Student: The target is a PemK-like, MazF-like toxin from a Comamonadaceae type II toxin-antitoxin system: MAGDIVWCHFPQLPGLAPGPKPRPALVLEVREVVSGRLRVLVAYGTSKKLTSLHAGEFVVGKADVGAFRLAGLQADTKFCLQDAVELDFDDTWFKPPAHRPFGENPKIGVLHASLMRKAASAWKAVHSARKVK

The starting antibody Fv is: VH: DVQLQESGPSLVKPSQTLSLTCSVTGDSYGRFFWSWIRKFPGNRLEYMGYVKLGGKAYYNPSLKSRISITRDTSKNQYYLDLNSVTTEDTATYYCANRLMDYWGQGTLVTVSA VL: DIVLTQSPATLSVTPGNSVSLSCRASQSKPNYVHWYQQKSHESPRLLIKATSKRESGIPSRFSGSGSGTDFTLSINSVETEDFGMYFCQQGQGSSLTFGGGTKLEIK

The two are predicted to dock like this:
Amino acid sequence: MAGDIVWCHFPQLPGLAPGPKPRPALVLEVREVVSGRLRVLVAYGTSKKLTSLHAGEFVVGKADVGAFRLAGLQADTKFCLQDAVELDFDDTWFKPPAHRPFGENPKIGVLHASLMRKAASAWKAVHSARKVK
Amino acid sequence: DVQLQESGPSLVKPSQTLSLTCSVTGDSYGRFFWSWIRKFPGNRLEYMGYVKLGGKAYYNPSLKSRISITRDTSKNQYYLDLNSVTTEDTATYYCANRLMDYWGQGTLVTVSA
Amino acid sequence: DIVLTQSPATLSVTPGNSVSLSCRASQSKPNYVHWYQQKSHESPRLLIKATSKRESGIPSRFSGSGSGTDFTLSINSVETEDFGMYFCQQGQGSSLTFGGGTKLEIK
Repeated sequence: MAGDIVWCHFPQLPGLAPGPKPRPALVLEVREVVSGRLRVLVAYGTSKKLTSLHAGEFVVGKADVGAFRLAGLQADTKFCLQDAVELDFDDTWFKPPAHRPFGENPKIGVLHASLMRKAASAWKAVHSARKVK
Repeated sequence: DVQLQESGPSLVKPSQTLSLTCSVTGDSYGRFFWSWIRKFPGNRLEYMGYVKLGGKAYYNPSLKSRISITRDTSKNQYYLDLNSVTTEDTATYYCANRLMDYWGQGTLVTVSA
Repeated sequence: DIVLTQSPATLSVTPGNSVSLSCRASQSKPNYVHWYQQKSHESPRLLIKATSKRESGIPSRFSGSGSGTDFTLSINSVETEDFGMYFCQQGQGSSLTFGGGTKLEIK
């Protein structure tokens, strides 16, 4: 579902293959391609460069204990909506974290409702970028 | 129901800049990266590059000094500029999304004097 | 940069027979290839994602397999609509490359 945080082998852009290291990813949109087949638009999370935010980025940090816990994160995480990609929602890209009680479910948390407007503003900012030239 | 259509000149002179536009319909959420790919005479395909949702572009290293890929989100259009063309740049040019499951029809561009 | 070598360059087949198209990568890095079909005067069409996952709407006679450096597209019981060009593609890091293609033609 949109707002879910999932464990994702996010591709190393511009690459078309699963990345070698899984990471948290924020689900922005879910659509059904055919009956029973879903594609998800996901933005990856990173623990790097947390103080250098570009348009389309926001942080979920330990200082907001409720949001951090609900998101299922292990470290302060920046979500990068400018790099969002659409992926098939299947075991090519999404697997549960190792040693977790989630079974086959790749979901690790949800974005707290208090941050949904921040995510929406980040998404809008992504689409306001000017043409180069 | 996503549709892509390439447009631009079909003939460009050597040393000039090749400029193409990809017009996109059916992507109201704005969820795709847009790529440019070209097909040479003899059926060889070359990935040229793409532009991310935020406007940053990535280019095939063989083209990096000559290529620019940009976007105008208000028009839902994506642009390819290839500078200093030679006859070796004669090809059919396609736009496609990152997953390459949506392709435009392609437009043939001939580079000749 | 990863070079993809497709063989054979041309494959002649009688409809009803089965064929295999080869794609060999110059390096054994994360090892997904995608397969595309392009018929005359058409844009490429995605057939197989991630080595073995058939795209929606692609007939079950198409299948993909492989790992490491060796990848195969198989077409069981070729139909007349299957003739055309077939390309493999890999995308790793900042390098996205296509194979040189295999032309599938009527014998």

Where does it sit?

Tutor: Across the toxin's Pro11–Pro18 loop, a stretch from Leu81 to Thr92, strands bearing Arg37 and Arg39, and a helix carrying Trp123 and His127. The structures and every change in binding come from computation, not measurement. Antibody residues are marked HC or LC for heavy or light chain, numbered sequentially along each; unmarked residues are the target's.

Student: The first round is HC p.Leu53Asn, in CDR-H2, where leucine rests against Ala84 and Trp123. What happens?

Tutor: Predicted binding is reduced. Asparagine contacts Val126 instead, and several LC hydrogen bonds and salt bridges disappear. The original patch probably prefers a nonpolar partner.

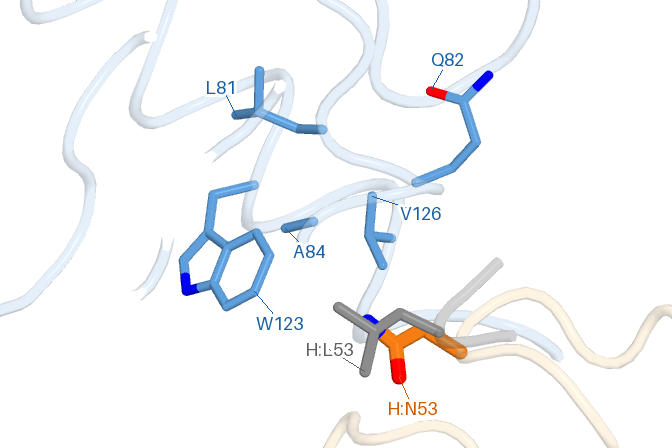
HC p.Leu53Asn near Ala84, Trp123 and Val126, with the old side chain gray, the new one orange and target residues blue. Here and below, any dashes link polar atoms that lie close in one sampled model; the text follows the consensus of the predictions, so the two can differ.

Student: What about LC p.Ser94Leu, in CDR-L3? The serine only grazes Pro14.

Tutor: Predicted binding is essentially unchanged. Leucine lies against Pro14, but that extra contact apparently adds little, so the start remains the working design.

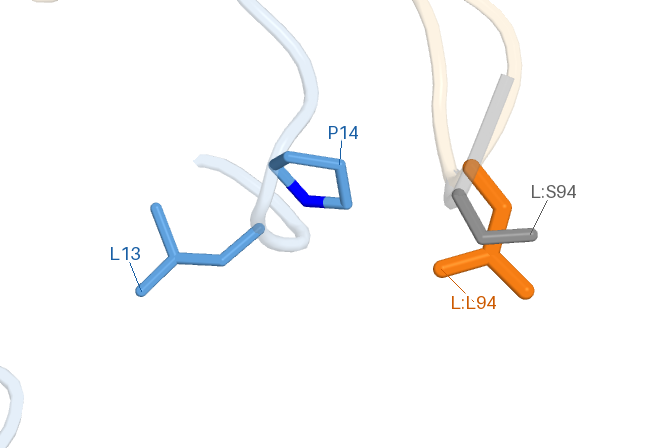
LC p.Ser94Leu beside Leu13 and Pro14.

Student: Next, LC p.Tyr32Leu with LC p.Lys49Ile. The CDR-L1 tyrosine covers Ala17 and Pro18; the framework lysine, near Arg39, pairs with Asp88.

Tutor: That brings a large predicted loss, with no reliable placement of the antibody. Removing the ring, the salt bridge or both could be responsible.

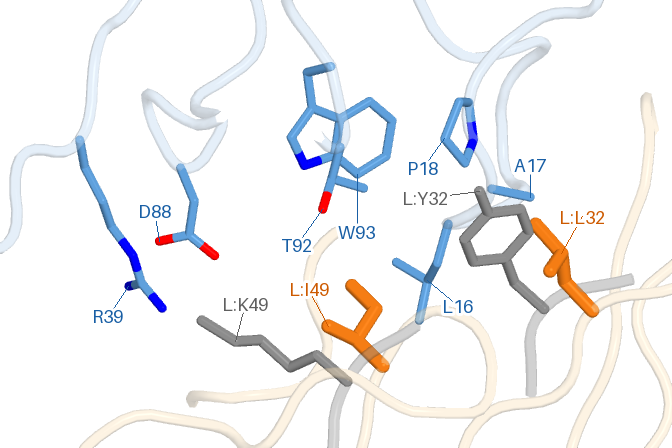
LC p.Tyr32Leu and LC p.Lys49Ile with Ala17, Pro18, Arg39 and Asp88.

Student: And HC p.Tyr29Phe, in CDR-H1? Tyrosine hydrogen-bonds to the Leu28 backbone and touches Glu29, Leu41 and Trp123.

Tutor: A predicted loss. Of those partners, phenylalanine keeps only Glu29, suggesting that the hydroxyl helps position the ring.

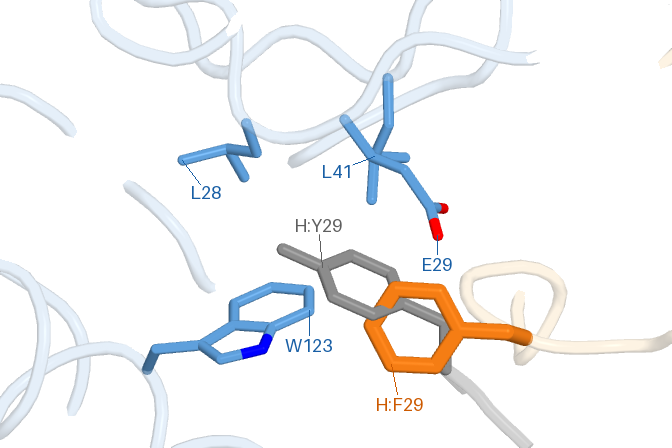
HC p.Tyr29Phe among Leu28, Glu29, Leu41 and Trp123.

Student: How about LC p.Gly93Asn plus LC p.Ser94Asp? The glycine bonds to Gly15, backbone to backbone, and the serine skims Pro14.

Tutor: Predicted binding stays about level. Asparagine preserves the backbone bond, which needs no particular side chain, and aspartate meets Pro14. Neither is kept.

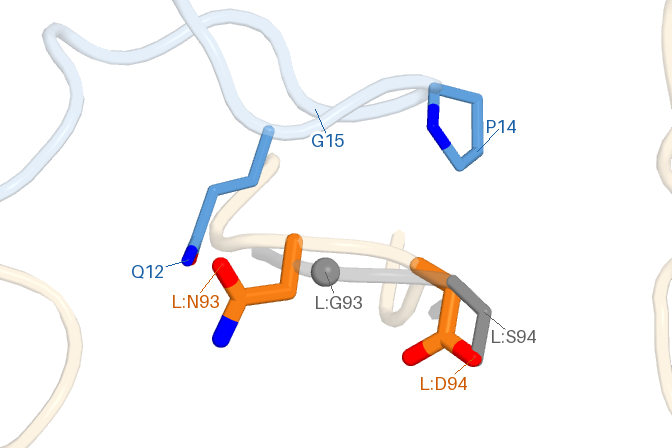
LC p.Gly93Asn and LC p.Ser94Asp near Pro14 and Gly15.

Student: Now HC p.Asp101Ala with LC p.Gln92Glu. The CDR-H3 aspartate forms a salt bridge with Arg39; the glutamine has no stable partner.

Tutor: Together they reduce predicted binding. Neither new residue holds a contact. The missing salt bridge is the likelier cause, although the added negative charge may contribute.

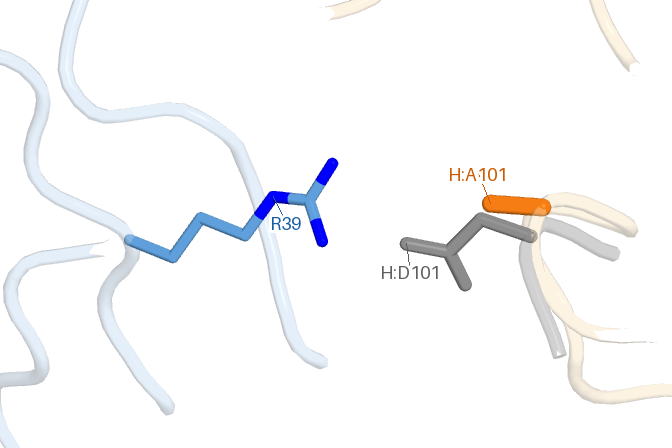
HC p.Asp101Ala opposite Arg39.

Student: Then HC p.Phe32Asn with HC p.Tyr50Leu? The phenylalanine brushes Arg31 and Glu86, while the tyrosine leans on Pro14.

Tutor: Predicted binding is improved, and this becomes the working design. HC Asn32 hydrogen-bonds to the backbone of Leu81, Gln82 and Ala84 and touches Trp123; HC Leu50 retains Pro14. An amide plausibly suits that exposed backbone, but the two mutations' contributions can't be separated.

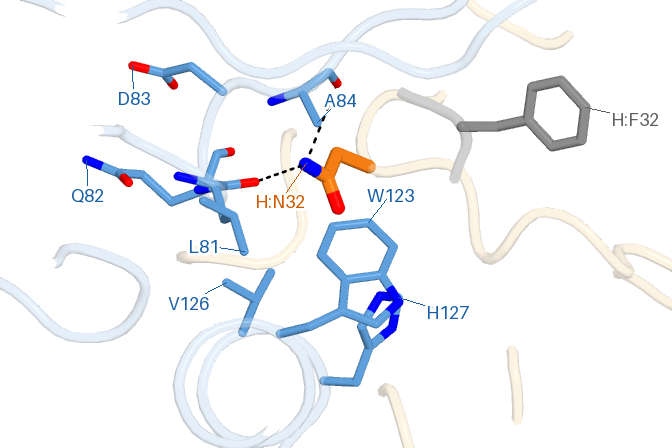
HC p.Phe32Asn near Leu81, Gln82, Ala84 and Trp123, with the old binder laid onto the new pose.

Student: What does LC p.Gly91Tyr do? This CDR-L3 glycine shares a backbone hydrogen bond with Leu16.

Tutor: It gives a predicted loss. Tyrosine hardly reaches Leu16, and both that bond and the one from LC Gly93 to Gly15 vanish. Its bulk probably disrupts the close fit between the loops.

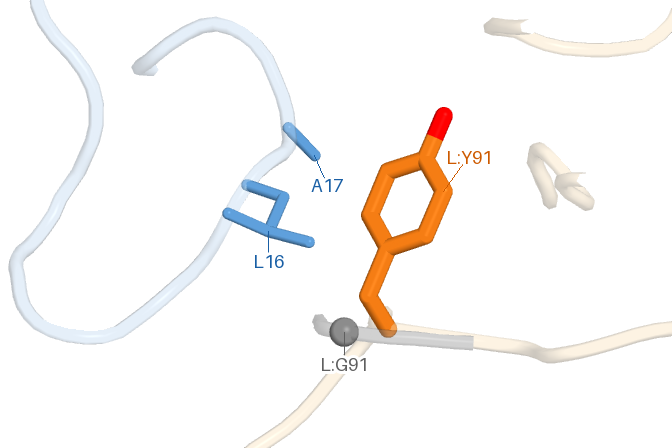
LC p.Gly91Tyr beside Leu16 and Ala17.

Student: And HC p.Asp101Gln, at the residue paired with Arg39?

Tutor: Predicted binding is reduced. Glutamine makes only glancing contact with Arg39, and the antibody shifts. Like alanine, it is neutral, which suggests the negative charge matters.

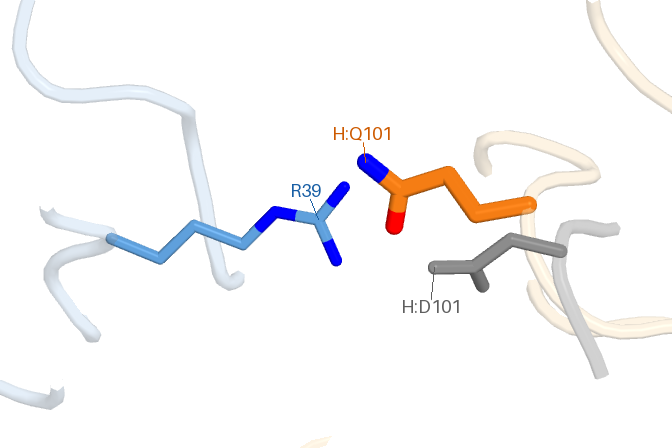
HC p.Asp101Gln opposite Arg39.

Student: Take HC p.Arg31Pro with LC p.Lys53Arg. The CDR-H1 arginine pairs with Glu86, and the CDR-L2 lysine with Asp90 and Asp91.

Tutor: The result is a predicted loss. Proline touches Leu41 but cannot pair with Glu86, and HC Asn32 loses its bonds to the target's backbone. LC Arg53 holds Asp91 and bonds to Thr92, leaving Asp90. Proline may distort its loop, though either mutation could be costly.

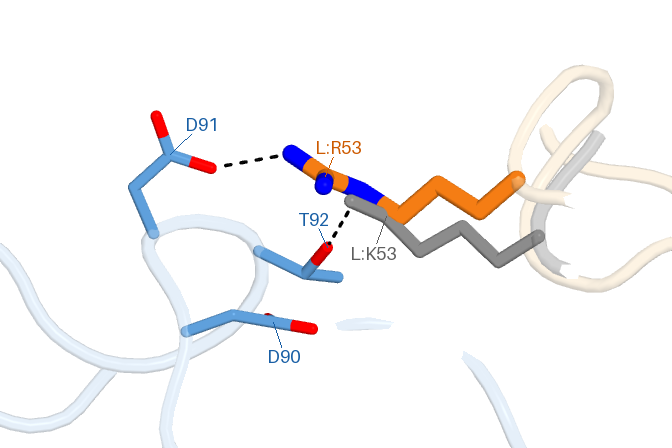
LC p.Lys53Arg near Asp90, Asp91 and Thr92.

Student: What about LC p.Gly93Asn alone, where the backbone meets Gly15?

Tutor: There is no clear change in predicted binding. The backbone bond survives again, so asparagine seems tolerated. The working design keeps glycine.

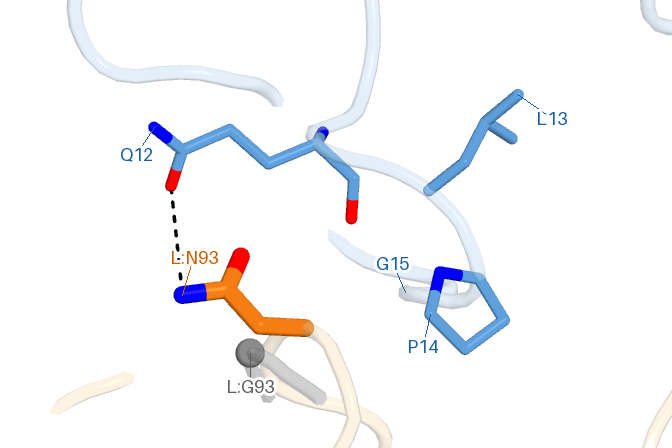
LC p.Gly93Asn alongside Pro14 and Gly15.

Student: And LC p.Gln89Asn, in CDR-L3? Glutamine scarcely touches Leu16.

Tutor: Predicted binding is effectively unchanged, and the mutation is dropped. The shorter amide is just as peripheral, and contact changes elsewhere have no evident net effect.

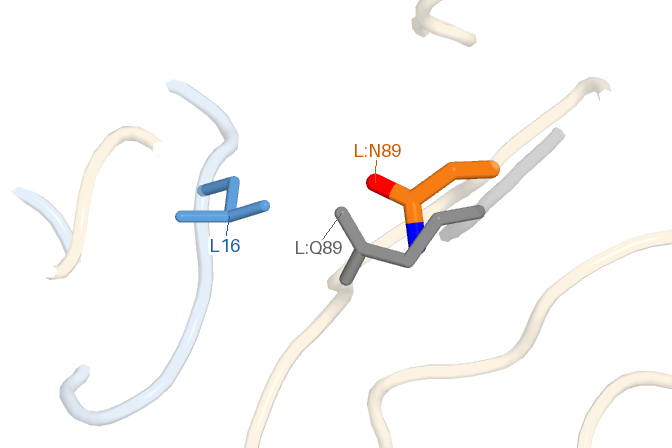
LC p.Gln89Asn near Leu16.

Student: Next come HC p.Gly30Met and HC p.Tyr58Glu. The glycine's backbone bonds to His127, and the CDR-H2 tyrosine sits against Pro14.

Tutor: Predicted binding is reduced. Methionine touches His127 without the hydrogen bond, and glutamate makes little contact with Pro14. Either the lost bond or replacing a ring with a charge beside proline could explain it.

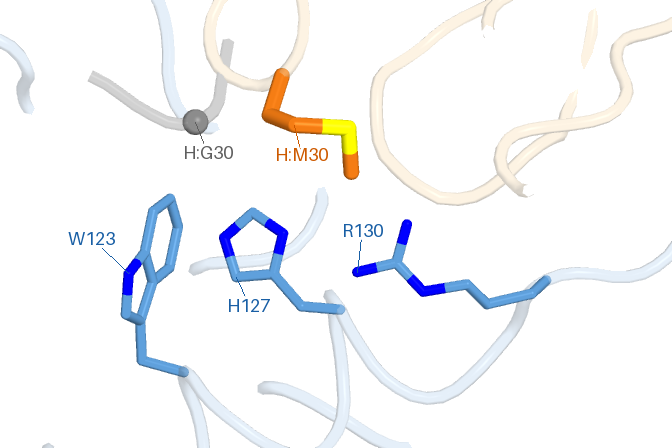
HC p.Gly30Met near Trp123, His127 and Arg130.

Student: How does HC p.Phe33Asn fare? That CDR-H1 ring contacts Leu13, Asp83 and Val85.

Tutor: It yields a predicted gain and joins the working design. Asparagine hydrogen-bonds to the Ala84 backbone, while HC Lys52 now reaches Leu13 and HC Tyr47 meets Pro14. A small polar group seemingly fits better, letting neighbours take over some packing.

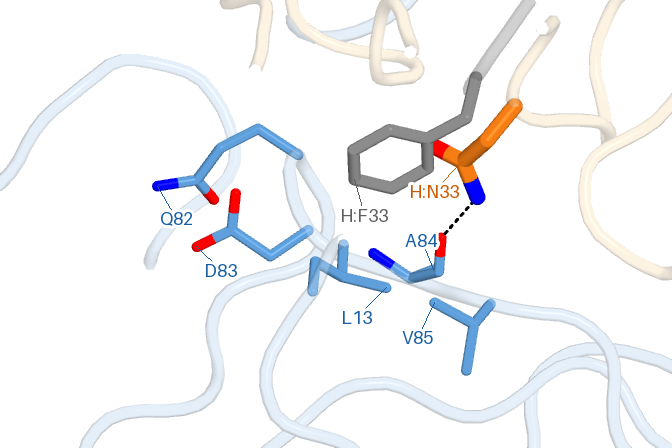
HC p.Phe33Asn among Leu13, Asp83, Ala84 and Val85.

Student: Now LC p.Gly91Tyr with LC p.Ser94Gly. Here the glycine bonds to the backbones of Leu16 and Ala17, and the serine just brushes Pro14.

Tutor: The pair produces a predicted loss. Tyrosine contacts Leu13 and Pro14 and bonds to the Gln12 and Leu13 backbone; LC Gly94 makes little contact. The bonds to Gly15, Leu16 and Ala17 are gone, so tyrosine again appears to spoil the backbone pairing.

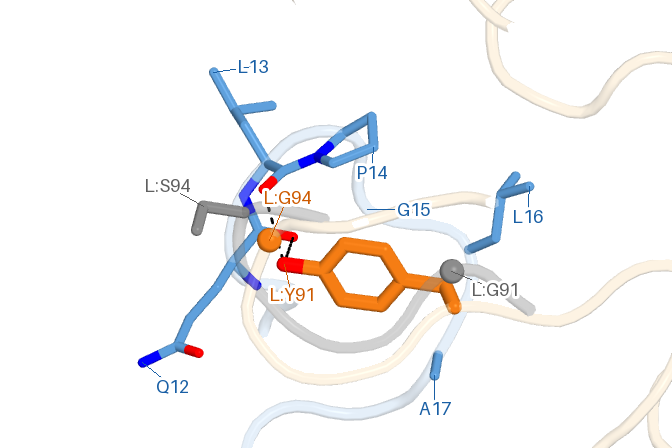
LC p.Gly91Tyr and LC p.Ser94Gly along the loop from Gln12 to Ala17.

Student: What of HC p.Leu50Tyr with LC p.Ser56Leu? The leucine rests on Pro14; the CDR-L2 serine touches Val34 and hydrogen-bonds to Arg37.

Tutor: Predicted binding is greatly reduced. The restored tyrosine only skirts Leu13 and Pro14, and LC Leu56 meets Val34 and Arg37 without the bond. HC Arg31 also loses Glu86, and HC Asn33 loses Ala84. Changes on both chains may contribute.

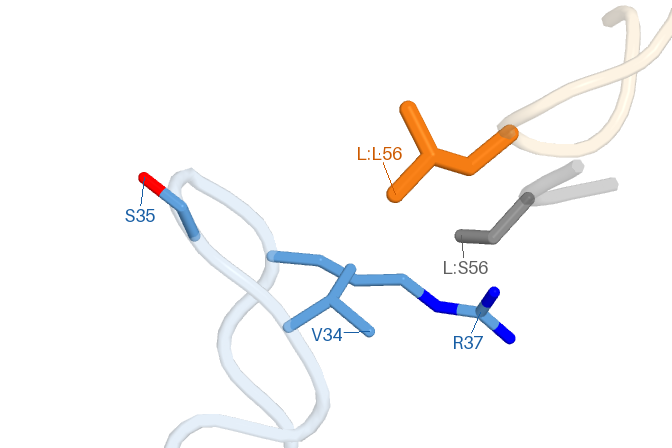
LC p.Ser56Leu near Val34, Ser35 and Arg37.

Student: And HC p.Asn33Gly with LC p.Ser56Val, replacing the hydrogen-bond partners of Ala84 and Arg37?

Tutor: A large predicted loss follows. Glycine has no lasting contact, and valine lies against Val33 and Val34. Losing both hydrogen bonds is a plausible cause, with each one's share unknown.

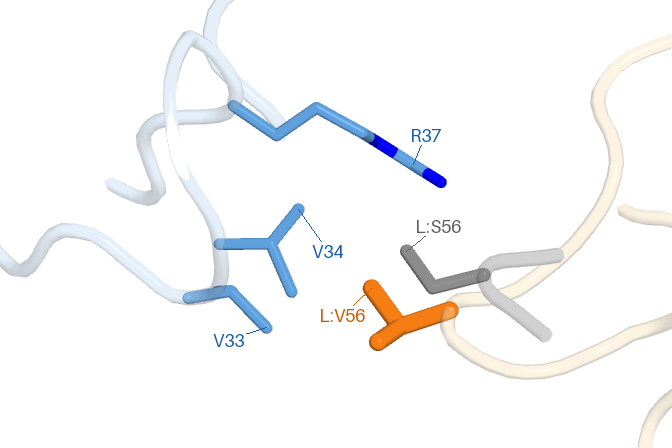
LC p.Ser56Val near Val33, Val34 and Arg37.

Student: Which design comes out best overall?

Tutor: The one carrying HC p.Phe32Asn, HC p.Phe33Asn and HC p.Tyr50Leu, a large predicted gain over the start, with a confidently modelled interface: VH: DVQLQESGPSLVKPSQTLSLTCSVTGDSYGRNNWSWIRKFPGNRLEYMGLVKLGGKAYYNPSLKSRISITRDTSKNQYYLDLNSVTTEDTATYYCANRLMDYWGQGTLVTVSA VL: DIVLTQSPATLSVTPGNSVSLSCRASQSKPNYVHWYQQKSHESPRLLIKATSKRESGIPSRFSGSGSGTDFTLSINSVETEDFGMYFCQQGQGSSLTFGGGTKLEIK

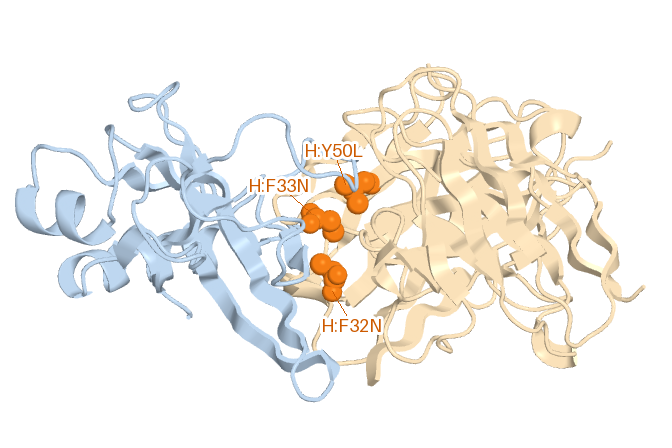
The whole final complex, with the target pale blue, the binder pale orange and side chains that differ from the start as orange spheres.

Student: So what does this target want from a binder?

Tutor: The predictions favor hydrogen bonds to its exposed backbone. HC Asn33 supplies a small amide for Ala84, and LC Gly91 and LC Gly93 pair with the Gly15–Ala17 stretch. HC Asn32 accompanies a gain, though its bonds are not among the final contacts.

They also favor complementary charges: HC Asp101 and LC Glu55 at Arg39, HC Arg31 at Glu86, HC Lys52 at Asp83, LC Lys49 at Asp88 and LC Lys53 at Asp91. Of these, only HC Asp101 is changed alone. Nonpolar packing comes from HC Leu53 at Ala84 and Trp123, HC Leu50 and HC Tyr58 at Pro14, and LC Tyr32 at Pro18.

The predictions argue against a bulky ring at LC 91, a neutral residue at HC 101, asparagine at HC 53 and removing the hydroxyl of HC Tyr29. More tentatively, since the evidence comes from paired mutations, they favor keeping HC Gly30 beside His127 and avoiding nonpolar replacements for LC Ser56, the partner of Arg37.